# Mutating a minibinder against a Moraxella DUF3828 protein

The binder covered a mostly helical surface of a DUF3828 domain-containing protein from Moraxella, where aromatic and aliphatic side chains lay among polar and charged ones.

Target sequence: MKKVLKKTAFLLALAPLAITYGHANPSDNQSKIAIAKKVISNLDQRIPTILSHADNDFSTIANYADFVAERDNYISCAPWDWIGGQDYVQSRINRSANYTLLKNGQVRARFNVGVQGGKPVEIVDFAFIKQNGRYVISDIIVDDTSFIQATIECLQESDYI

Starting binder, 63 residues: MTAEEIVREILSSSGYEDSEDYDEIIQDILDEYYEAGLPEDKEPTYEDLAELFVKYILKKRKK

Co-folded model of the target and the binder:
């Protein structure tokens, strides 16, 4: 089976010159918030949206986890469902979402997923690094747990690395 | 495919083509792959090189 890893090139053009928001202002913080909002406001596309805004190391680790899971018919070590869950009401998320820049430079997305029996409020923190003049996602933190670290630990426990 | 072709495909699909150290990363991965002492006739696979690249990333992040 040939797996062509998708380049992010198509998706890297996604906000048109996105920078677009064009604006040399205090825009560093606005660009981080815009990325977090793009992810949370369309959770059906969370995976490609995150990967199109992620640093290369994040993408490589997450793509490898997804690749070996698909090959071996396992659940992926990359815990994509931490970001909004499997069951959510997007319109309710969008009406309730609040985005806050934290002191450490991360962006906290806080929102209500709108489903019975789930957590009443979700908190997803996005960590960033600057790469080629743009902020990219370097990690995602949910319940004080790192997405990347959890992926790595799962890959190690499964003998994939 | 050769091991080098596989490594280049992995790196390009993840966006590393624009990295200042692109060629150095490729050479480092290939050096580790060949230092493993594998049988000469073993065909390189995507899985083997991808695993090495993930390990390379982990070493880099510890610094």
């Amino acid at each position: 089976m040939k797996k062509v890893l998708k380049k992010t090139a198509f998706l890297l053009a996604l906000a048109p010159l996105a920078i677009t928001y064009g604006h040399a202002n205090p825009s560093d913080n606005q660009s981080k918030i815009a990325i977090a909002k793009k992810v949370i406001s369309n959770l059906d596309q969370r995976i490609p949206t995150i990967l199109s805004h992620a640093d290369n190391d994040f993408s490589t680790i997450a793509n490898y986890a997804d690749f070996v899971a698909e090959r071996d018919n396992y659940i992926s070590c990359a815990p994509w469902d931490w970001i909004g869950g499997q069951d959510y009401v997007q319109s309710r998320i969008n009406r309730s979402a609040n985005y806050t820049l934290l002191k450490n430079g991360q962006v906290r997305a806080r929102f209500n997923v709108g489903v019975q029996g789930g957590k009443p409020v979700e908190i997803v923190d996005f960590a960033f690094i600057k790469q080629n003049g743009r902020y990219v996602i370097s990690d995602i933190i949910v319940d004080d747990t790192s997405f990347i670290q959890a992926t790595i630990e799962c890959l190690q426990e499964s003998d994939y690395i | 495919m050769t091991a080098e072709e596989i490594v280049r495909e992995i790196l390009s699909s993840s966006g590393y083509e624009d990295s200042e150290d692109y060629d150095e990363i490729i050479q480092d991965i290939l050096d580790e792959y060949y230092e493993a002492g594998l049988p000469e006739d073993k065909e390189p696979t995507y899985e083997d090189l991808a695993e090495l690249f993930v390990k390379y990333i982990l070493k880099k992040r510890k610094k």

The target's Asn56, Asp57 and Thr60 formed a polar patch, met by the binder's first helix and the following loop. The binder's third helix covered target Tyr64, Phe67, Arg71, Ile152 and Ile161. All structures and binding effects here were predicted by computation, not measured in a laboratory. Each mutant was made from the working design, the best binder so far.

## Ser14→Asp and Leu58→Phe

Binder Ser14 hydrogen-bonded to target Thr60, and binder Leu58 rested against target Ile152. Against the starting design, the double mutant was predicted to be equivalent, and it was not kept. Both new residues retained those partners, which suggested some tolerance at these positions.

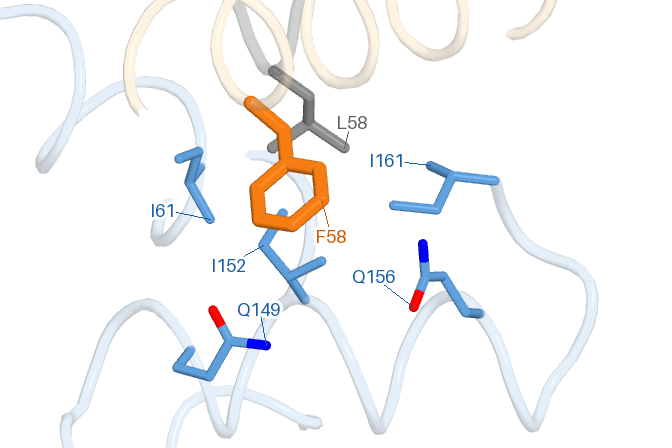
Leu58→Phe, with the old side chain gray, the new one orange, and target Ile61, Gln149, Ile152, Gln156 and Ile161 blue. The close-ups each come from a single predicted structure, whose polar contacts are dashed; only those that persist from model to model count as bonds in the text.

## Ile57→Tyr

Ile57, in the binder's third helix, lay against target Asp57 and Thr60. Computationally, the binder carrying tyrosine bound less well than the working design. No reliable pose emerged, but the larger ring may have crowded the target helix.

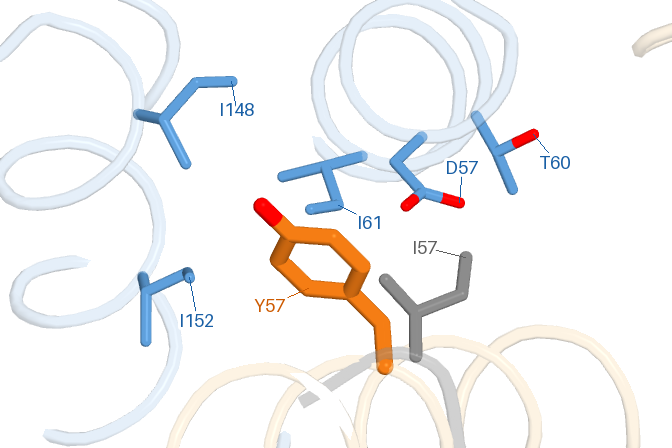
Ile57→Tyr beside target Asp57, Thr60 and Ile61.

## Glu9→Arg

Glu9, in the binder's first helix, had no lasting target contact. In predicted binding, the mutant matched the working design, which stayed. Arginine found no steady partner either, probably explaining why reversing the charge mattered little.

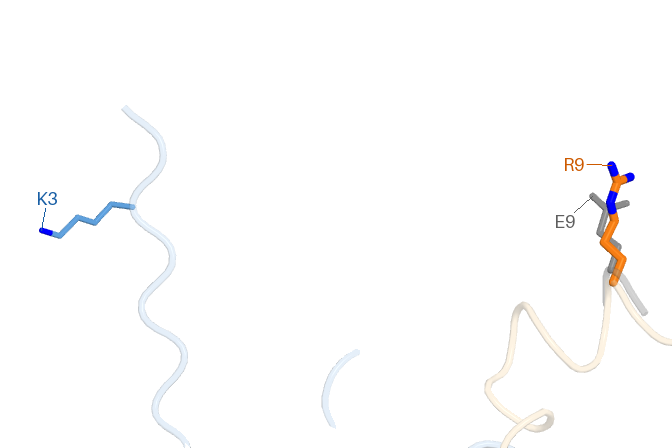
Glu9→Arg with target Lys3.

## Glu51→Asp

Glu51, in the binder's third helix, leaned on target Tyr160 and Ile161. Weaker binding was computed for the aspartate mutant. Its placement was uncertain, but since the charge was unchanged, shorter reach or aspartate's poorer helix propensity may have been responsible.

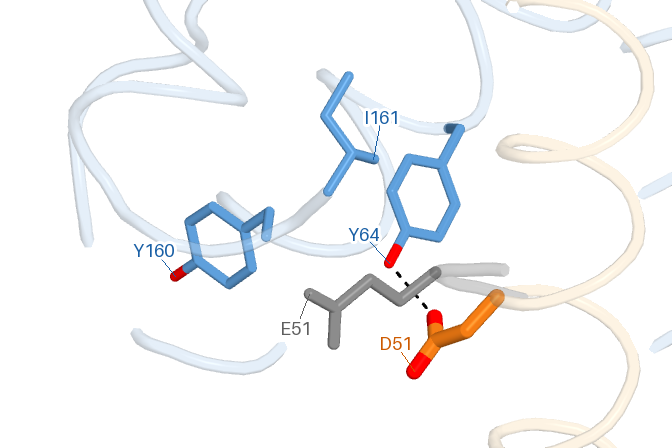
Glu51→Asp near target Tyr64, Tyr160 and Ile161.

## Val54→Trp

Val54, also in the binder's third helix, nestled against target Tyr64 and Ile161. The tryptophan mutant was dropped, being predicted to bind worse. It gave no dependable structure; an indole was plausibly too big for the space valine occupied.

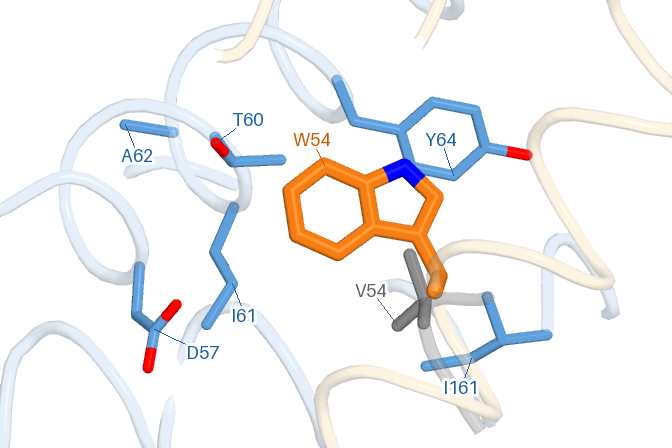
Val54→Trp among target Thr60, Ile61, Tyr64 and Ile161.

## Glu51→Leu

This mutation removed the charge of binder Glu51, beside target Tyr160 and Ile161. The comparison with the working design predicted a tie, so glutamate stayed. Leucine touched target Tyr64 and Ile161, suggesting that a charge was not essential here.

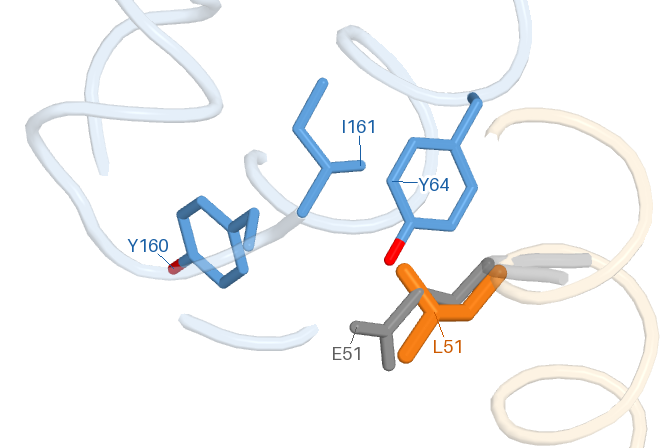
Glu51→Leu with target Tyr64, Tyr160 and Ile161.

## Lys55→Arg and Arg61→Glu

In the binder's third helix, Lys55 contacted target Ile161, while Arg61 grazed target Asp57 and Ile148. Computationally, the double mutant compared unfavorably with the working design. Its contacts were unresolved. The new glutamate might have repelled target Asp57, but the two mutations' effects could not be separated.

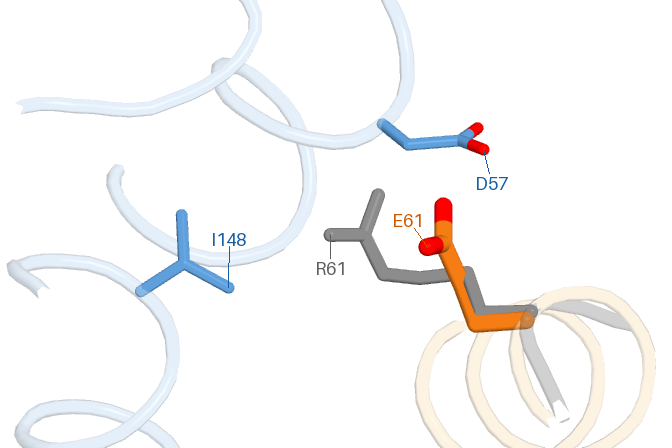
Arg61→Glu near target Asp57 and Ile148.

## Ser13→His

Ser13, in the binder's first helix, only brushed target Lys7. The histidine mutant underperformed the working design in predicted binding. It could not be placed reliably, and so faint an original contact did not explain the loss.

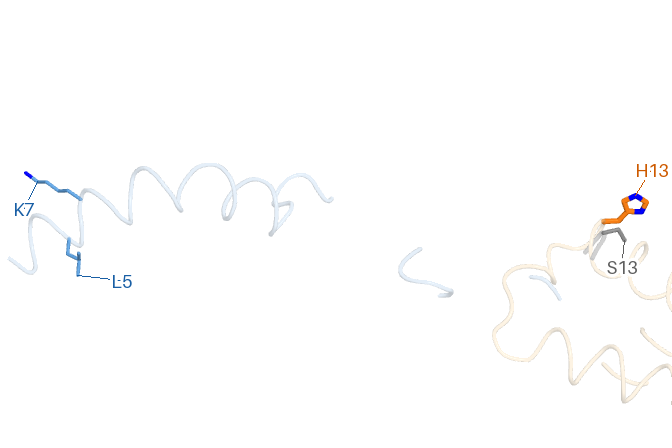
Ser13→His with target Leu5 and Lys7.

## Glu51→Trp

An aromatic side chain replaced binder Glu51 where it met target Tyr160 and Ile161. The computation gave weaker binding. With no trustworthy pose, crowding against the end of the target chain was only a possible explanation.

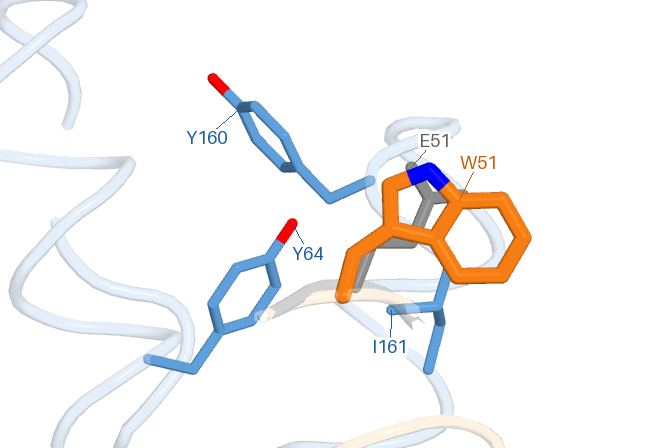
Glu51→Trp beside target Tyr64, Tyr160 and Ile161.

## Tyr16→Leu and Ile57→Glu

Tyr16, in the binder's loop, hydrogen-bonded to the backbone of target Asn56 and Asp57 and to the latter's side chain. Binder Ile57 touched target Asp57 and Thr60. This mutant was discarded for poorer predicted binding. Its geometry was uncertain, but lost tyrosine hydrogen bonds or a new carboxylate beside target Asp57 could each have hurt.

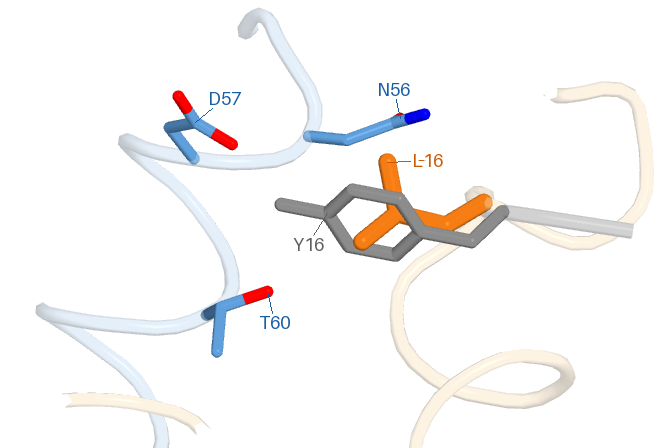
Tyr16→Leu laid onto the earlier pose, with target Asn56, Asp57 and Thr60.

## Tyr16→His and Ile57→Ala

The same binder residues, both touching the target's polar patch, were given smaller side chains. Relative to the working design, the prediction was worse, and no clear pose emerged. Histidine may have lacked tyrosine's reach, or alanine isoleucine's packing surface.

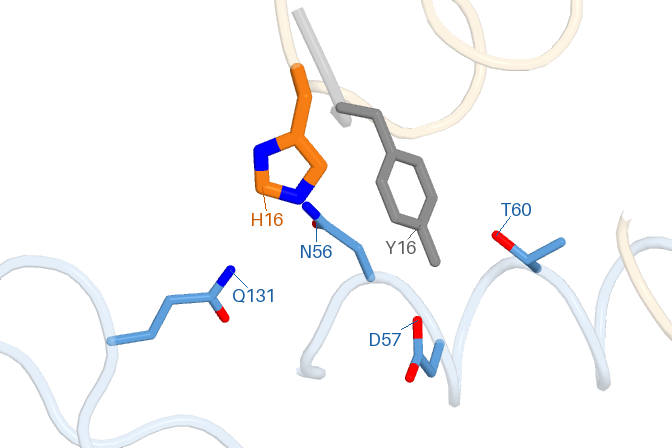
Tyr16→His laid onto the earlier pose, with target Asn56, Asp57, Thr60 and Gln131.

## Ser14→Asp and Arg61→Lys

Binder Ser14 hydrogen-bonded to target Thr60, while binder Arg61 skimmed target Asp57 and Ile148. Computationally, the mutant bound comparably to the working design, which was retained. The aspartate hydrogen-bonded to target Thr60 and Asn63, and the lysine formed a salt bridge with target Asp57. The cost of removing water from these charges may have offset the added contacts.

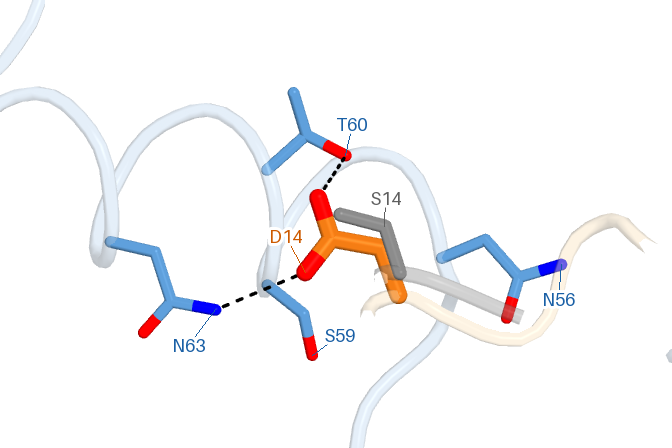
Ser14→Asp among target Asn56, Ser59, Thr60 and Asn63.

## Glu47→Lys

Glu47, early in the binder's third helix, formed a salt bridge with target Arg71. The lysine mutant outperformed the working design in predicted binding and replaced it.

Lysine paired with target Asp159 and lay against target Tyr160 and Ile161. The binder shifted: its first helix gained contacts with target Ser59, Thr60 and Asn63, while its loop lost some hydrogen bonds. The new charge partner may have favored this altered seating.

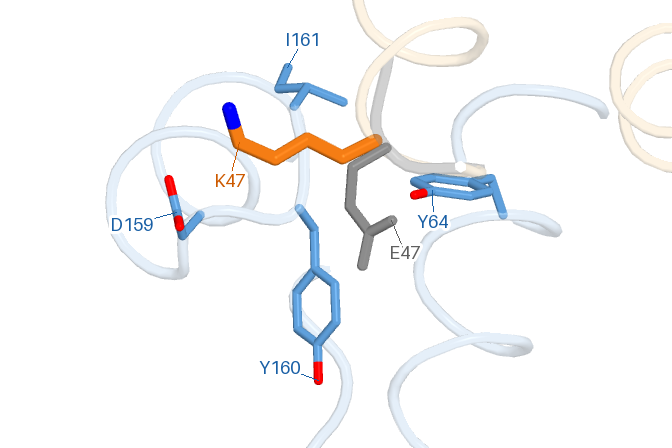
Glu47→Lys, with the two binders superimposed, near target Tyr64, Asp159, Tyr160 and Ile161.

## Lys55→Arg

In the shifted pose, binder Lys55 had no consistent target contact. Far weaker binding was computed for the arginine mutant. No reliable structure emerged, and the contacts did not explain why so conservative a change cost so much.

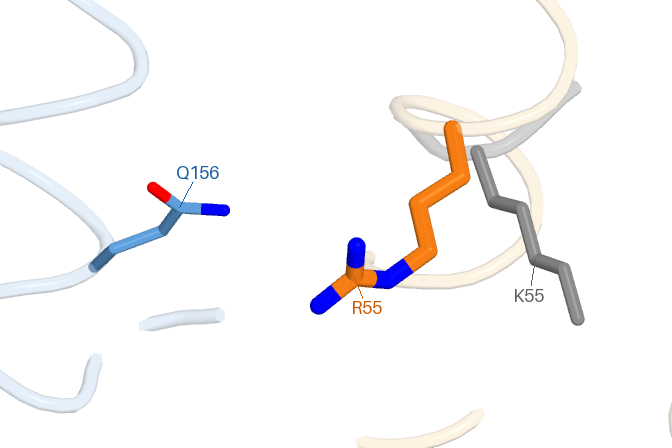
Lys55→Arg with target Gln156.

## Ser12→Lys

Ser12, in the binder's first helix, lacked a steady partner on the target. The lysine mutant was dropped, with much poorer predicted binding. Its pose was undetermined, leaving the cause unknown.

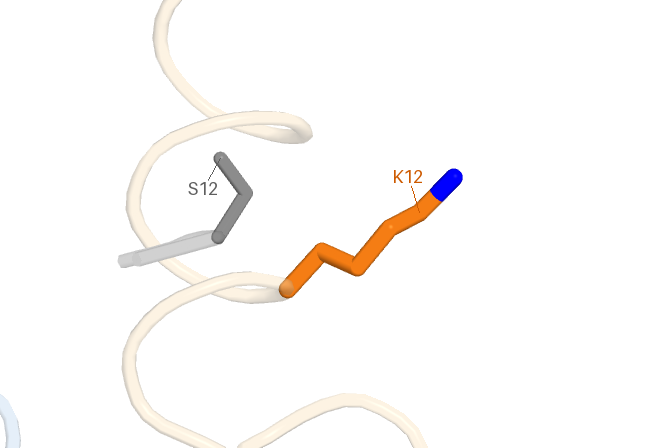
Ser12→Lys, with no target residue close enough to draw.

## Glu51→Met

Binder Glu51 now rested only on target Ile161. Against the working design, methinine's predicted binding was far worse, with no dependable pose. Leucine had been tolerated in the earlier design, so hydrophobicity alone offered no explanation; side-chain shape or the changed seating may have mattered.

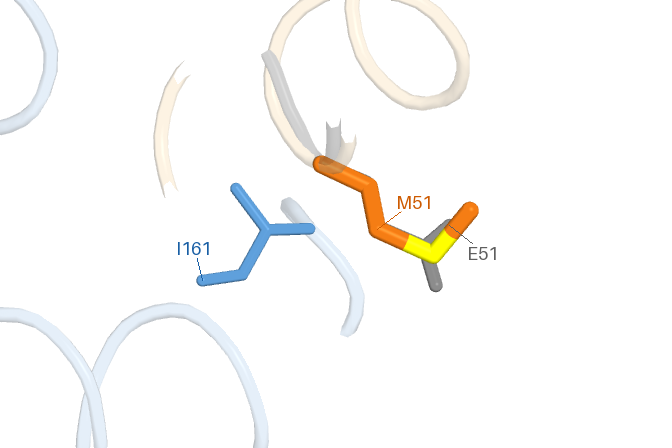
Glu51→Met laid onto the earlier pose, with target Ile161.

## Leu58→Val

Leu58, late in the binder's third helix, contacted target Ile152. Computationally, the valine mutant bound more favorably, and it became the working design, still carrying Lys47.

Valine kept that contact, and the pose moved again. Binder Gly15 and Tyr16 recovered backbone hydrogen bonds at target Asn56 and Asp57, while the first helix gave up some contacts. The gain may have come from this reseating rather than from local packing.

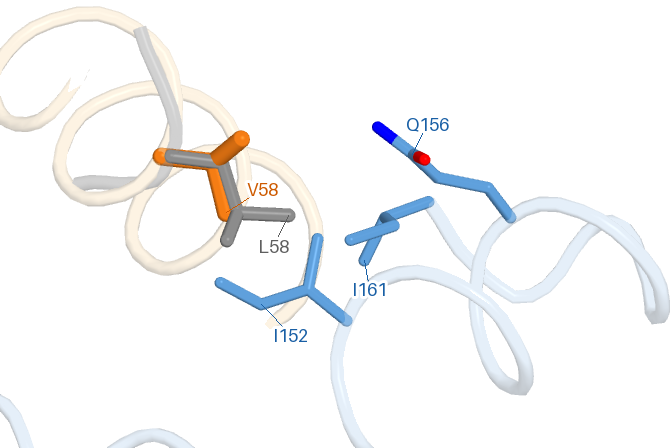
Leu58→Val, with the two binders superimposed, near target Ile152, Gln156 and Ile161.

## Ala50→Leu

Ala50, in the binder's third helix, presented a methyl group to target Tyr64. The leucine mutant surpassed the working design in predicted binding and was carried forward. Leucine reached both Tyr64 and Phe67 of the target, probably burying more of their aromatic surface.

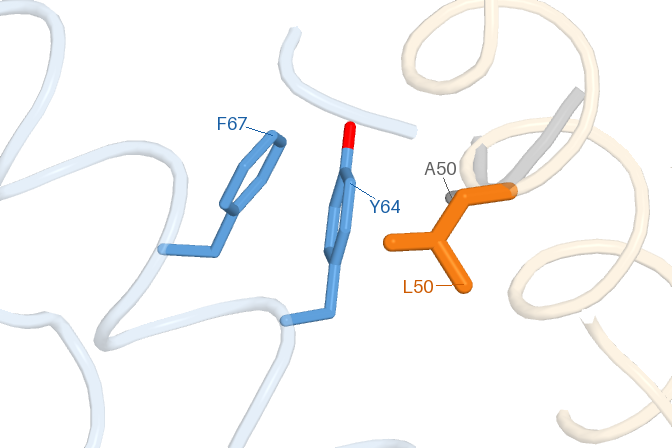
Ala50→Leu beside target Tyr64 and Phe67.

## Ser14→Arg and Lys47→Glu

By now binder Ser14 only grazed target Asn56 and Thr60, and binder Lys47 lay against target Phe67 and Arg71. Tighter binding was computed for the double mutant, and both mutations were kept.

The arginine leaned on target Thr60, and the glutamate touched target Phe67 and restored the salt bridge to target Arg71. Binder Tyr16 gained a hydrogen bond to target Thr60, although binder Leu50, Glu51 and Arg61 lost interactions with target Phe67, Tyr160 and Asp57, respectively. Exchanging like charges for opposite ones plausibly helped, but neither mutation was tested alone in this design.

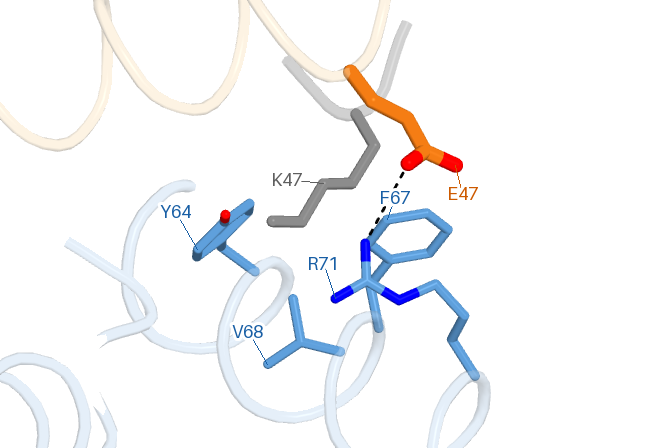
Lys47→Glu among target Tyr64, Phe67, Val68 and Arg71.

## The resulting design

The best design carried Ser14→Arg, Ala50→Leu and Leu58→Val, with position 47 back at glutamate. It was predicted to bind far better than the start, and its interface was modelled with confidence.

Final binder: MTAEEIVREILSSRGYEDSEDYDEIIQDILDEYYEAGLPEDKEPTYEDLLELFVKYIVKKRKK

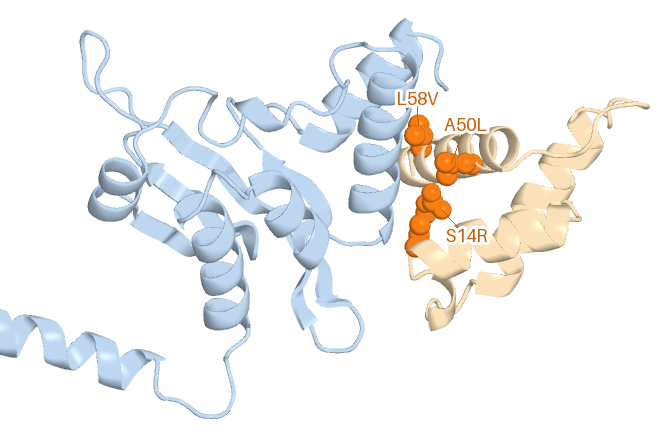
The whole final complex, with the target pale blue, the binder pale orange, and side chains that differ from the start as orange spheres.

## What this target wanted from a binder

At the target's polar patch, the predictions favored a binder loop with Gly15 and Tyr16 supplying hydrogen bonds, although that tyrosine was only ever replaced alongside another mutation. Binder position 14 accommodated several polar side chains near target Thr60.

Along the binder's third helix, they favored hydrophobic side chains of fitting size: leucine at 50 against target Tyr64, valine at 54 against target Tyr64 and Ile161, isoleucine at 57 against target Asp57, Thr60 and Ile61, and valine at 58 against target Ile152. Binder Phe53, never varied, covered target Thr60. Binder position 47 appeared to need a charge suited to the pose, finally glutamate opposite target Arg71.

The predictions argued against large aromatics at binder positions 51, 54 and 57, aspartate or methionine at 51, and arginine in place of Lys55. They also disfavored lysine at 12 and histidine at 13, so having little contact with the target did not make a position safe to change.